# Side-chain swaps in a minibinder against a Pseudomonas DUF3509 protein

The starting design is an 86-residue minibinder that rests its third and fourth helices against a largely helical patch of its target, a DUF3509 domain-containing protein from Pseudomonas.

Starting design: PSMREILRAIKRNIREIFPQPAASDLVKEVERRMGEFEGLSPEEIMNKLGLIVMEVMRETMPEEEIQKQLDNASELLQRVEKVVNQ

Target: MDKYISRFMTETGCQLELERGPTGICFKAISNDGQCLGQRHLSTSQLGNGALVQAVMLDFIAQVRRLLERDGRTIAKPASSLRDNSDPAPGS

The two are predicted to dock like this:
């Protein structure tokens, strides 16, 4: 588990908080300013599946990275111009 | 079991476990990346398959639906593990 926490922090710049619950573990992505950016839950039986745990954690990293990238993109763009349809076919 | 037999079992179990269109999306991605399975150990096959499943689900459904499909992903991995360890 420590390697997933370290990898999460390195690849997202966020902290990974683990909360033990009655049916499994909840993983929370916490930004530097303390906001929860998302969470995942793995049941006790799912935690016993190492390939699943790895896949879920790598996917969670990707999701958090997408959220952070979107926030940066939102700052860079005028909101009204992006409401245009995305039918970019040439001439249409 | 040969790699061909393993890949056939993977695709069969995807179709049995996942609803459409997810089953079709998963089978297509496994076929697209089937060369990446060559020479892998059973453990490496399981890890790669798990990553493919999560990547396809991330691309095709919101986080809440991914959470619901984790039991299906777990079932797939359990069935394939039995095959690769025969």
């Amino acid at each position: 588990m420590d390697k997933y926490i370290s990898r999460f922090m390195t690849e997202t710049g966020c902290q990974l908080e683990l909360e033990r619950g009655p049916t499994g573990i909840c993983f929370k992505a916490i930004s530097n300013d303390g906001q929860c950016l998302g969470q995942r839950h793995l049941s006790t039986s799912q935690l016993g599946n190492g390939a699943l745990v790895q896949a879920v954690m790598l996917d969670f990293i990707a999701q958090v990275r997408r959220l952070l990238e979107r926030d940066g993109r939102t700052i860079a763009k005028p909101a009204s111009s992006l409401r245009d349809n995305s039918d970019p076919a040439p001439g249409s | 079991p040969s790699m061909r037999e393993i890949l056939r079992a993977i695709k069969r179990n995807i179709r049995e476990i996942f609803p459409q269109p997810a089953a079709s999306d998963l089978v297509k991605e496994v076929e697209r990346r089937m060369g990446e399975f060559e020479g892998l150990s059973p453990e490496e096959i399981m890890n790669k398959l798990g990553l493919i499943v999560m990547e396809v689900m991330r691309e095709t459904m919101p986080e809440e639906e991914i959470q619901k499909q984790l039991d299906n992903a777990s079932e797939l991995l359990q069935r394939v593990e039995k095959v690769v360890n025969q």

From helix 3, binder Leu51 lies against target Leu58, and binder Met54 covers target Ala55, Val56 and Asp59. Binder Arg58 forms a salt bridge with target Asp59, beside the target's Gln63 and Arg66. From helix 4, binder Asp71 hydrogen-bonds to target Gln46, and binder Leu77 meets target Ala51 and Leu52.

All structures here are computer models, and all binding effects are predicted from them, not measured.

## Variant 1

Q: Could swapping Leu77 to Pro cost the binder some of its grip?

A: Yes, the predicted grip loosens sharply. Leucine covers target Ala51 and Leu52, whereas the proline variant finds no reliable placement. Proline probably both disrupts helix 4 and removes a nonpolar contact.

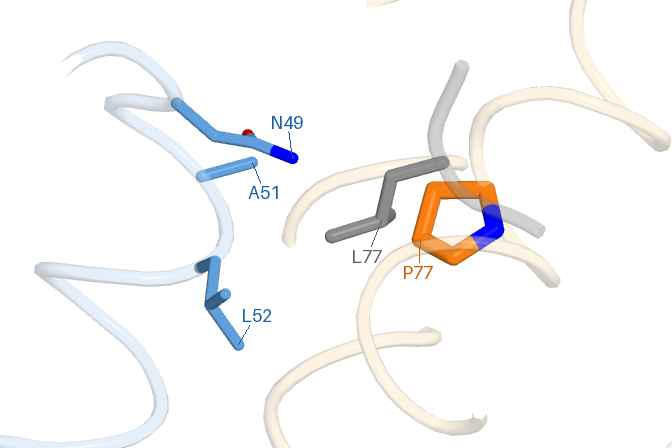
Leu77 to Pro, with the old side chain in gray, the new one in orange, and target Asn49, Ala51 and Leu52 in blue. Here and below, any dashes link polar atoms that lie close in one sampled model; the description keeps to bonds found in a majority of the models.

## Variant 2

Q: How does Gly50 to Ile compare with the running best in affinity?

A: It falls short in predicted affinity. Glycine on helix 3 only grazes target Ala55. Isoleucine reaches target Ala51, Leu52 and Ala55, but binder Leu51 loses target Leu58 and binder Leu77 loses target Ala51. The added bulk may wedge the surfaces apart.

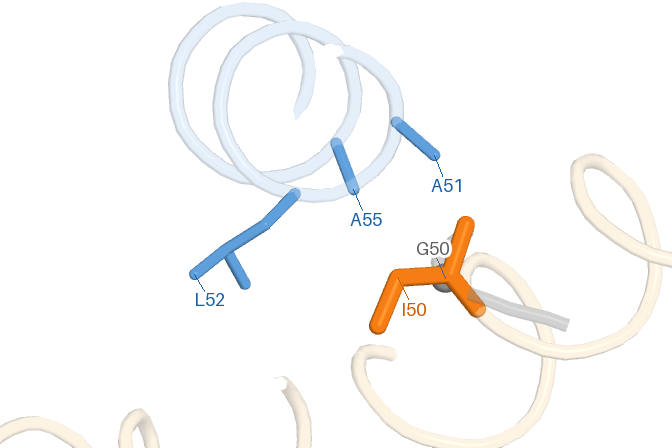
Gly50 to Ile, beside target Ala51, Leu52 and Ala55.

## Variant 3

Q: Evaluate Gln78 to Leu: better binder, worse binder, or equivalent?

A: A better binder, as modelled, and the swap is kept. Both side chains merely brush target Asn49 from helix 4, so the contacts do not explain the gain.

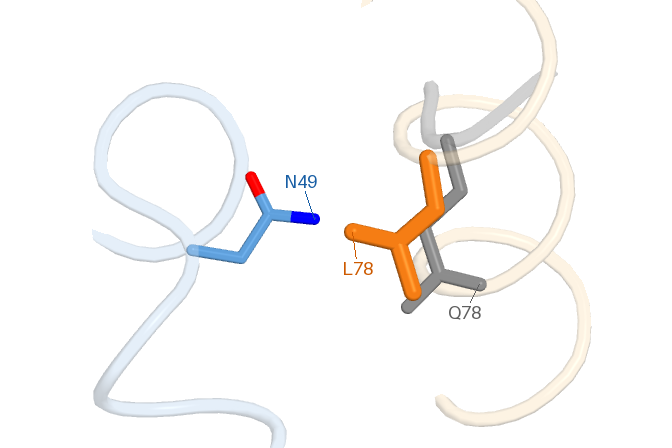
Gln78 to Leu, near target Asn49.

## Variant 4

Q: Could Gln67 to Thr weaken the binder's hold?

A: Yes, the computed hold weakens. Glutamine on helix 4 skims target Arg40 and His41, while threonine makes no lasting contact. Elsewhere, binder Arg58 gains packing against target Asp59, and binder Asn47 leaves target Gln54. Threonine's shorter reach and poorer fit in helices may both matter.

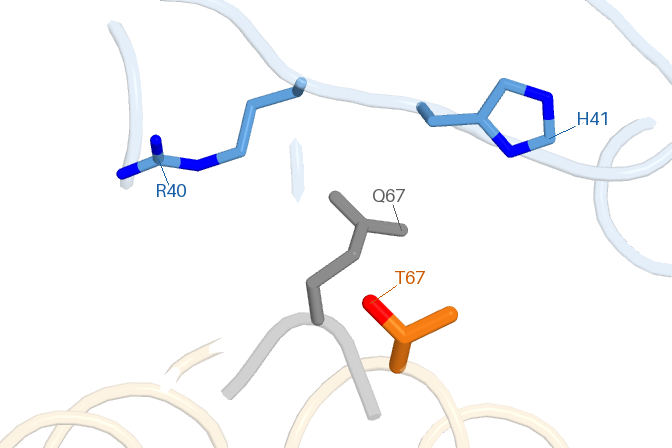
Gln67 to Thr, with target Arg40 and His41.

## Variant 5

Q: How does Asn47 to Leu, together with Met54 to Glu, compare with the running best?

A: It is predicted to fall far short, with no dependable bound arrangement. In the running best, these helix 3 residues meet the target at Gln54 and at Ala55, Val56 and Asp59, respectively. A glutamate facing target Asp59 would plausibly be repelled, though neither swap is tested alone.

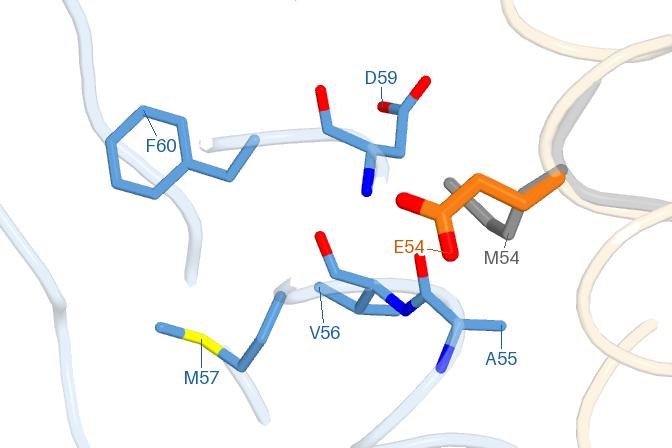
Met54 to Glu, overlaid on the earlier design's pose, with target Ala55, Val56, Met57, Asp59 and Phe60.

## Variant 6

Q: Is Leu70 to Ala better, worse, or equivalent?

A: Far worse in predicted binding. From helix 4, leucine lightly touches target His41, Leu42, Gln46, Leu52 and Val56. Alanine keeps only the faint contacts with Gln46 and Leu52. Leucine seems to fill a hollow, which would make it more valuable than any one contact suggests.

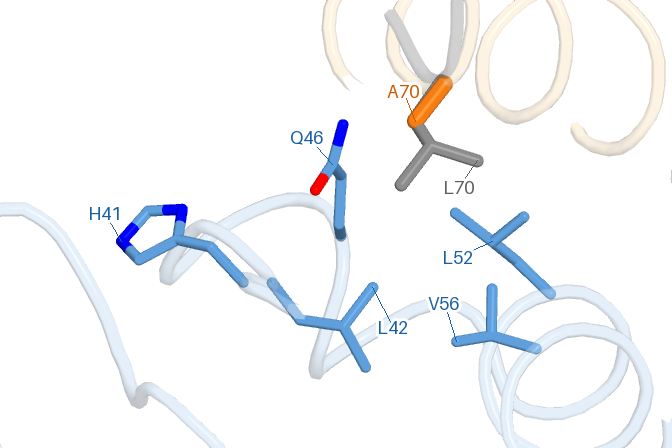
Leu70 to Ala, among target His41, Leu42, Gln46, Leu52 and Val56.

## Variant 7

Q: Could Leu51 to Ile plus Met57 to Leu cost the binder some grip?

A: No, the modelled grip tightens, and both helix 3 swaps carry forward. Leu51 in the running best contacts target Ala55 and Leu58, and isoleucine retains only Leu58. Position 57 has no stable target contact before or after. The contacts leave the improvement unexplained, and neither swap can take sole credit.

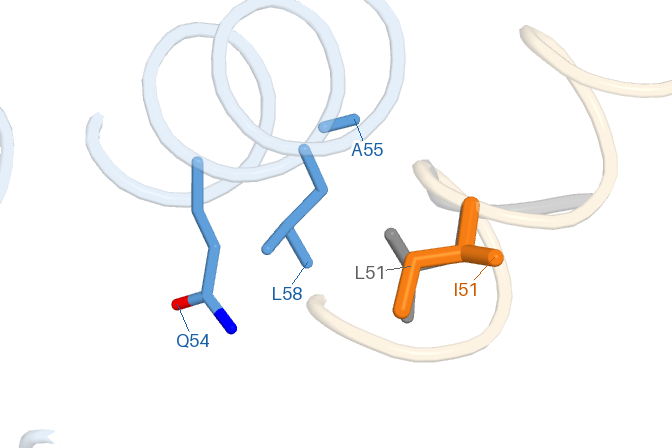
Leu51 to Ile, facing target Gln54, Ala55 and Leu58.

## Variant 8

Q: How does the affinity of Leu77 to Lys compare with that of the running best?

A: Its expected affinity is far lower. Leucine sits against target Asn49, Ala51 and Leu52, but with lysine no convincing complex emerges. Burying a charge on this uncharged patch is probably costly.

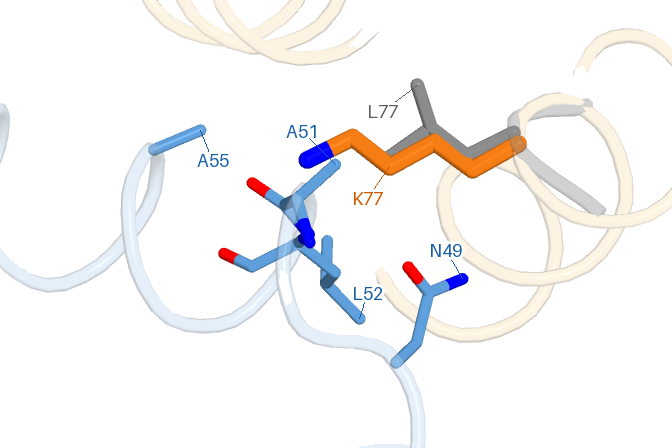
Leu77 to Lys, overlaid on the earlier design's pose, with target Asn49, Ala51, Leu52 and Ala55.

## Variant 9

Q: Evaluate Asn47 to Glu: better, worse, or equivalent?

A: About equivalent by prediction, so asparagine stays. Glutamate preserves the contact with target Gln54 and adds target Leu58. Binder Leu78 settles onto target Asn49, while binder Met54 loses target Val56. These changes may offset each other.

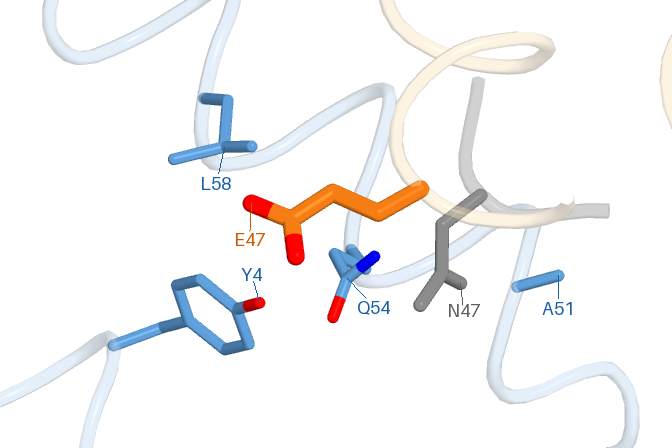
Asn47 to Glu, with target Tyr4, Ala51, Gln54 and Leu58.

## Variant 10

Q: Could Arg58 to Met with Leu77 to Phe loosen the grip?

A: Yes, the predicted grip loosens greatly, and the binder's placement becomes uncertain. Methionine cannot reproduce arginine's salt bridge to target Asp59, and phenylalanine may be too bulky for leucine's seat on target Asn49, Ala51 and Leu52. Either swap, or both, could be responsible.

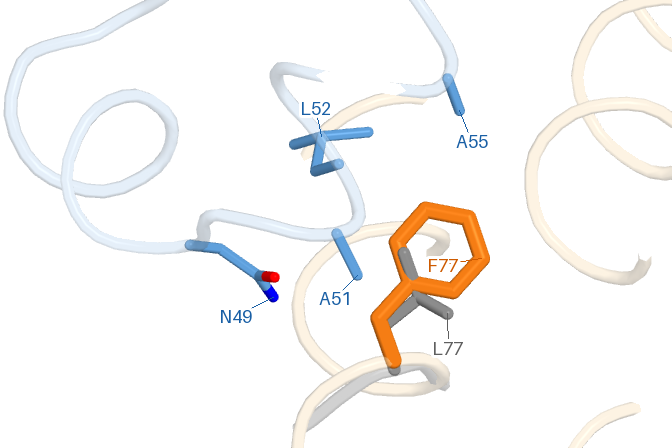
Leu77 to Phe, beside target Asn49, Ala51, Leu52 and Ala55.

## Variant 11

Q: How does Arg58 to His measure up against the running best?

A: It falls far short in computed affinity. Arginine pairs with target Asp59 and leans on target Gln63, despite the target's positive Arg40 nearby. Histidine keeps Gln63 and hydrogen-bonds to Arg40 and Asp59, but the binder shifts, with its Leu70 now against target Gln46. A shorter, mostly neutral side chain apparently cannot make up for the lost salt bridge.

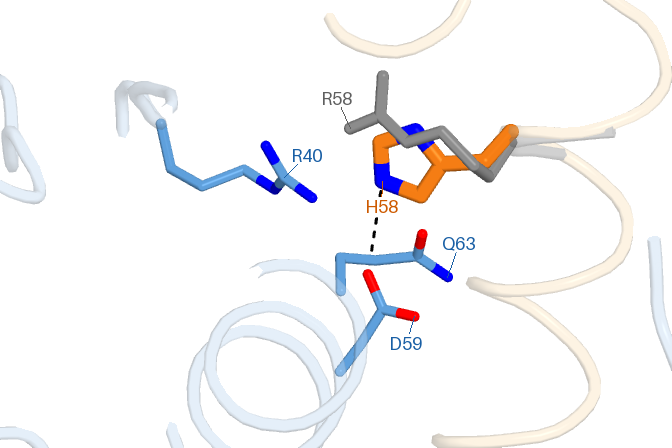
Arg58 to His, with the old binder overlaid on the new pose, near target Arg40, Asp59 and Gln63.

## Variant 12

Q: Evaluate Ser74 to Leu: better binder, worse binder, or equivalent?

A: A better binder in the prediction, and the new running best. Serine on helix 4 hydrogen-bonds to target Asn49. Leucine gives up that bonding and nestles among target Ser45, Gln46, Asn49 and Leu52. Covering this surface likely pays more than polar bonds that water could also supply.

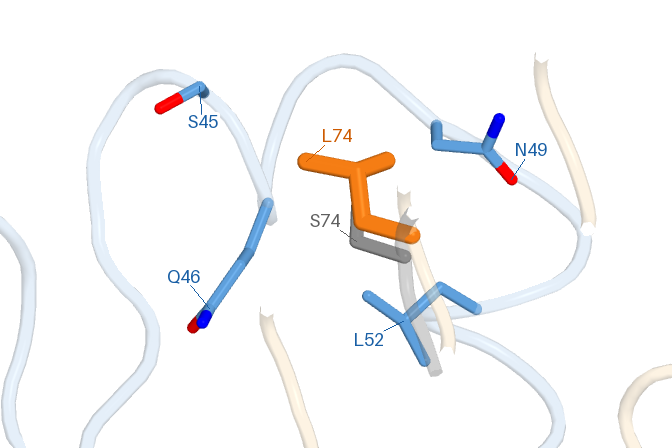
Ser74 to Leu, among target Ser45, Gln46, Asn49 and Leu52.

## Variant 13

Q: Could Ile51 to Val and Leu77 to Arg together weaken the hold?

A: Yes, the modelled hold is far weaker, and no trustworthy pose results. Valine offers less reach toward target Leu58, while arginine brings charge to leucine's site on target Asn49, Ala51 and Leu52. The lysine result makes arginine a likely cause, but valine may contribute.

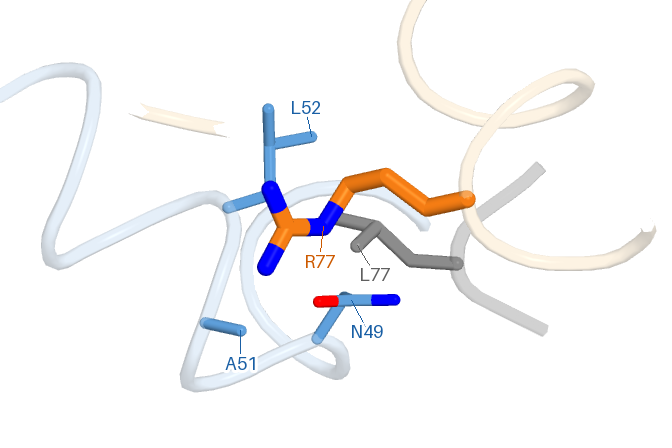
Leu77 to Arg, with target Asn49, Ala51 and Leu52.

## Variant 14

Q: How does Met54 to Phe plus Leu74 to Phe compare with the running best?

A: It is predicted to bind less well. Binder Phe54 adds target Leu52 to methionine's contacts, and binder Phe74 meets the same residues as leucine. Among other changes, binder Gln67 gains a hydrogen bond to the backbone of target His41, while binder Leu70 loses target Val56. The rings may crowd each other around Leu52, though their separate effects are unknown.

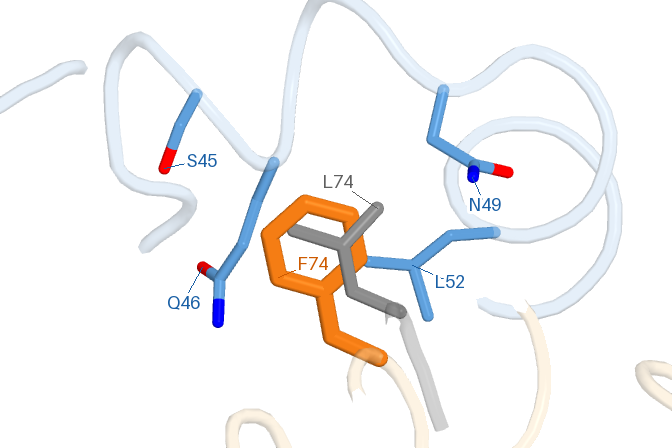
Leu74 to Phe, among target Ser45, Gln46, Asn49 and Leu52.

## Variant 15

Q: Is Met46 to Leu with Gly50 to Ala better, worse, or equivalent?

A: Roughly equivalent as computed, and neither helix 3 swap is kept. Position 46 only grazes target Ala51 either way. Glycine's faint touch on target Ala55 gives way to alanine resting on Ala51, which binder Leu77 loses. Binder Ile51 gains target Ala55, and binder Asn47 loses target Gln54. In this pairing, position 50 seems to tolerate a methyl group.

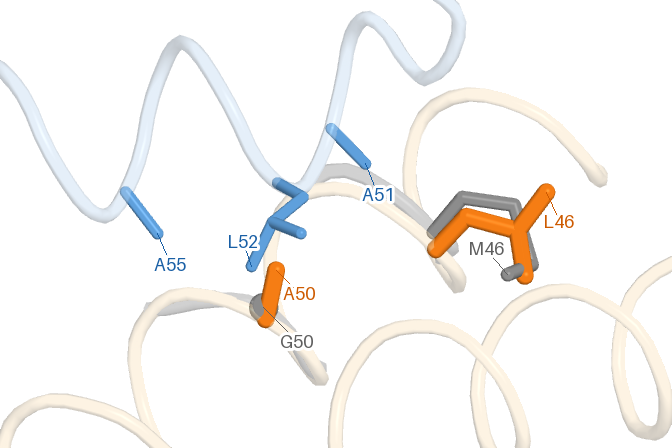
Gly50 to Ala and Met46 to Leu, near target Ala51, Leu52 and Ala55.

## Variant 16

Q: Could Leu70 to Val cost the binder some of its grip?

A: Yes, the predicted grip loosens severely. Leucine reaches target Val56, whereas valine lies against target Gln46 and Leu52. Binder Glu63 loses its packing against target Arg40, as does binder Leu77 against target Asn49. As with alanine, a shorter side chain appears unable to fill the space.

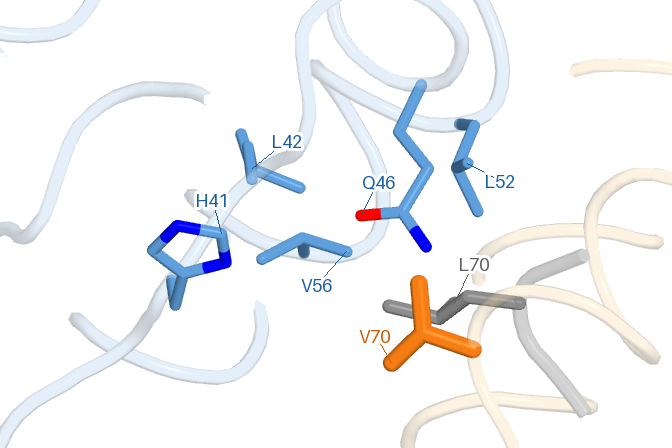
Leu70 to Val, among target His41, Leu42, Gln46, Leu52 and Val56.

## Variant 17

Q: How does Asn47 to Glu compare with the running best now that the binder carries Leu74?

A: It matches closely in predicted affinity and is not adopted. Either side chain rests against target Gln54, suggesting that a negative charge here matters little.

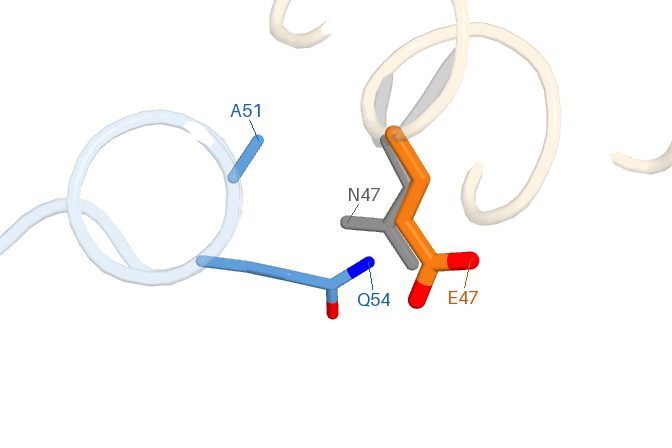
Asn47 to Glu, beside target Ala51 and Gln54.

## What the target wants

The overall best design is variant 12, which carries Leu51 to Ile, Met57 to Leu, Ser74 to Leu and Gln78 to Leu. It is predicted to bind far better than the start, with a confidently modelled interface.

Final design: PSMREILRAIKRNIREIFPQPAASDLVKEVERRMGEFEGLSPEEIMNKLGIIVMEVLRETMPEEEIQKQLDNALELLLRVEKVVNQ

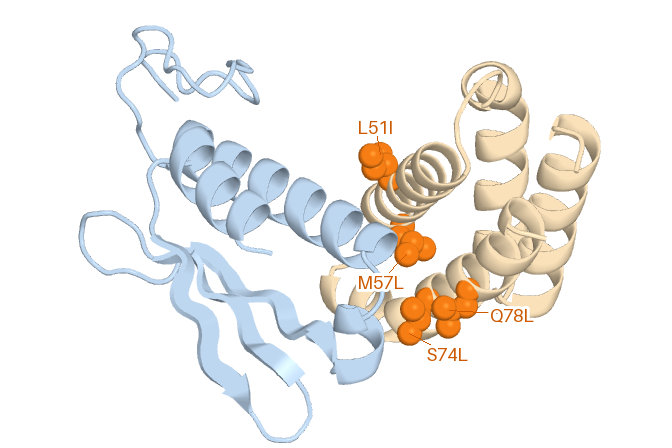
The whole final complex, with the target in pale blue, the binder in pale orange, and side chains that differ from the start as orange spheres.

The predictions favor a core of medium-sized nonpolar side chains. On helix 4, that means leucine at 70 reaching target Val56, at 74 covering target Ser45, Gln46, Asn49 and Leu52, and at 77 against target Asn49, Ala51 and Leu52. On helix 3, binder Ile51 meets target Leu58, and binder Met54 spans target Ala55, Val56 and Asp59. Binder Leu78, and Leu57 paired with Ile51, are also favored, for reasons the contacts do not reveal.

Beside this core, the predictions favor a long, positive arginine at binder position 58 to pair with target Asp59. Binder Glu63 forms a salt bridge with target Arg40, and binder Asp71 hydrogen-bonds to target Gln46, although no swap tests either.

The predictions argue against proline or positive charge at binder position 77, shorter side chains at 70, histidine at 58, threonine at 67 and bulk at 50. Glutamate at 54 and phenylalanine at 54, 74 or 77 also look unfavorable, though that evidence comes only from paired swaps.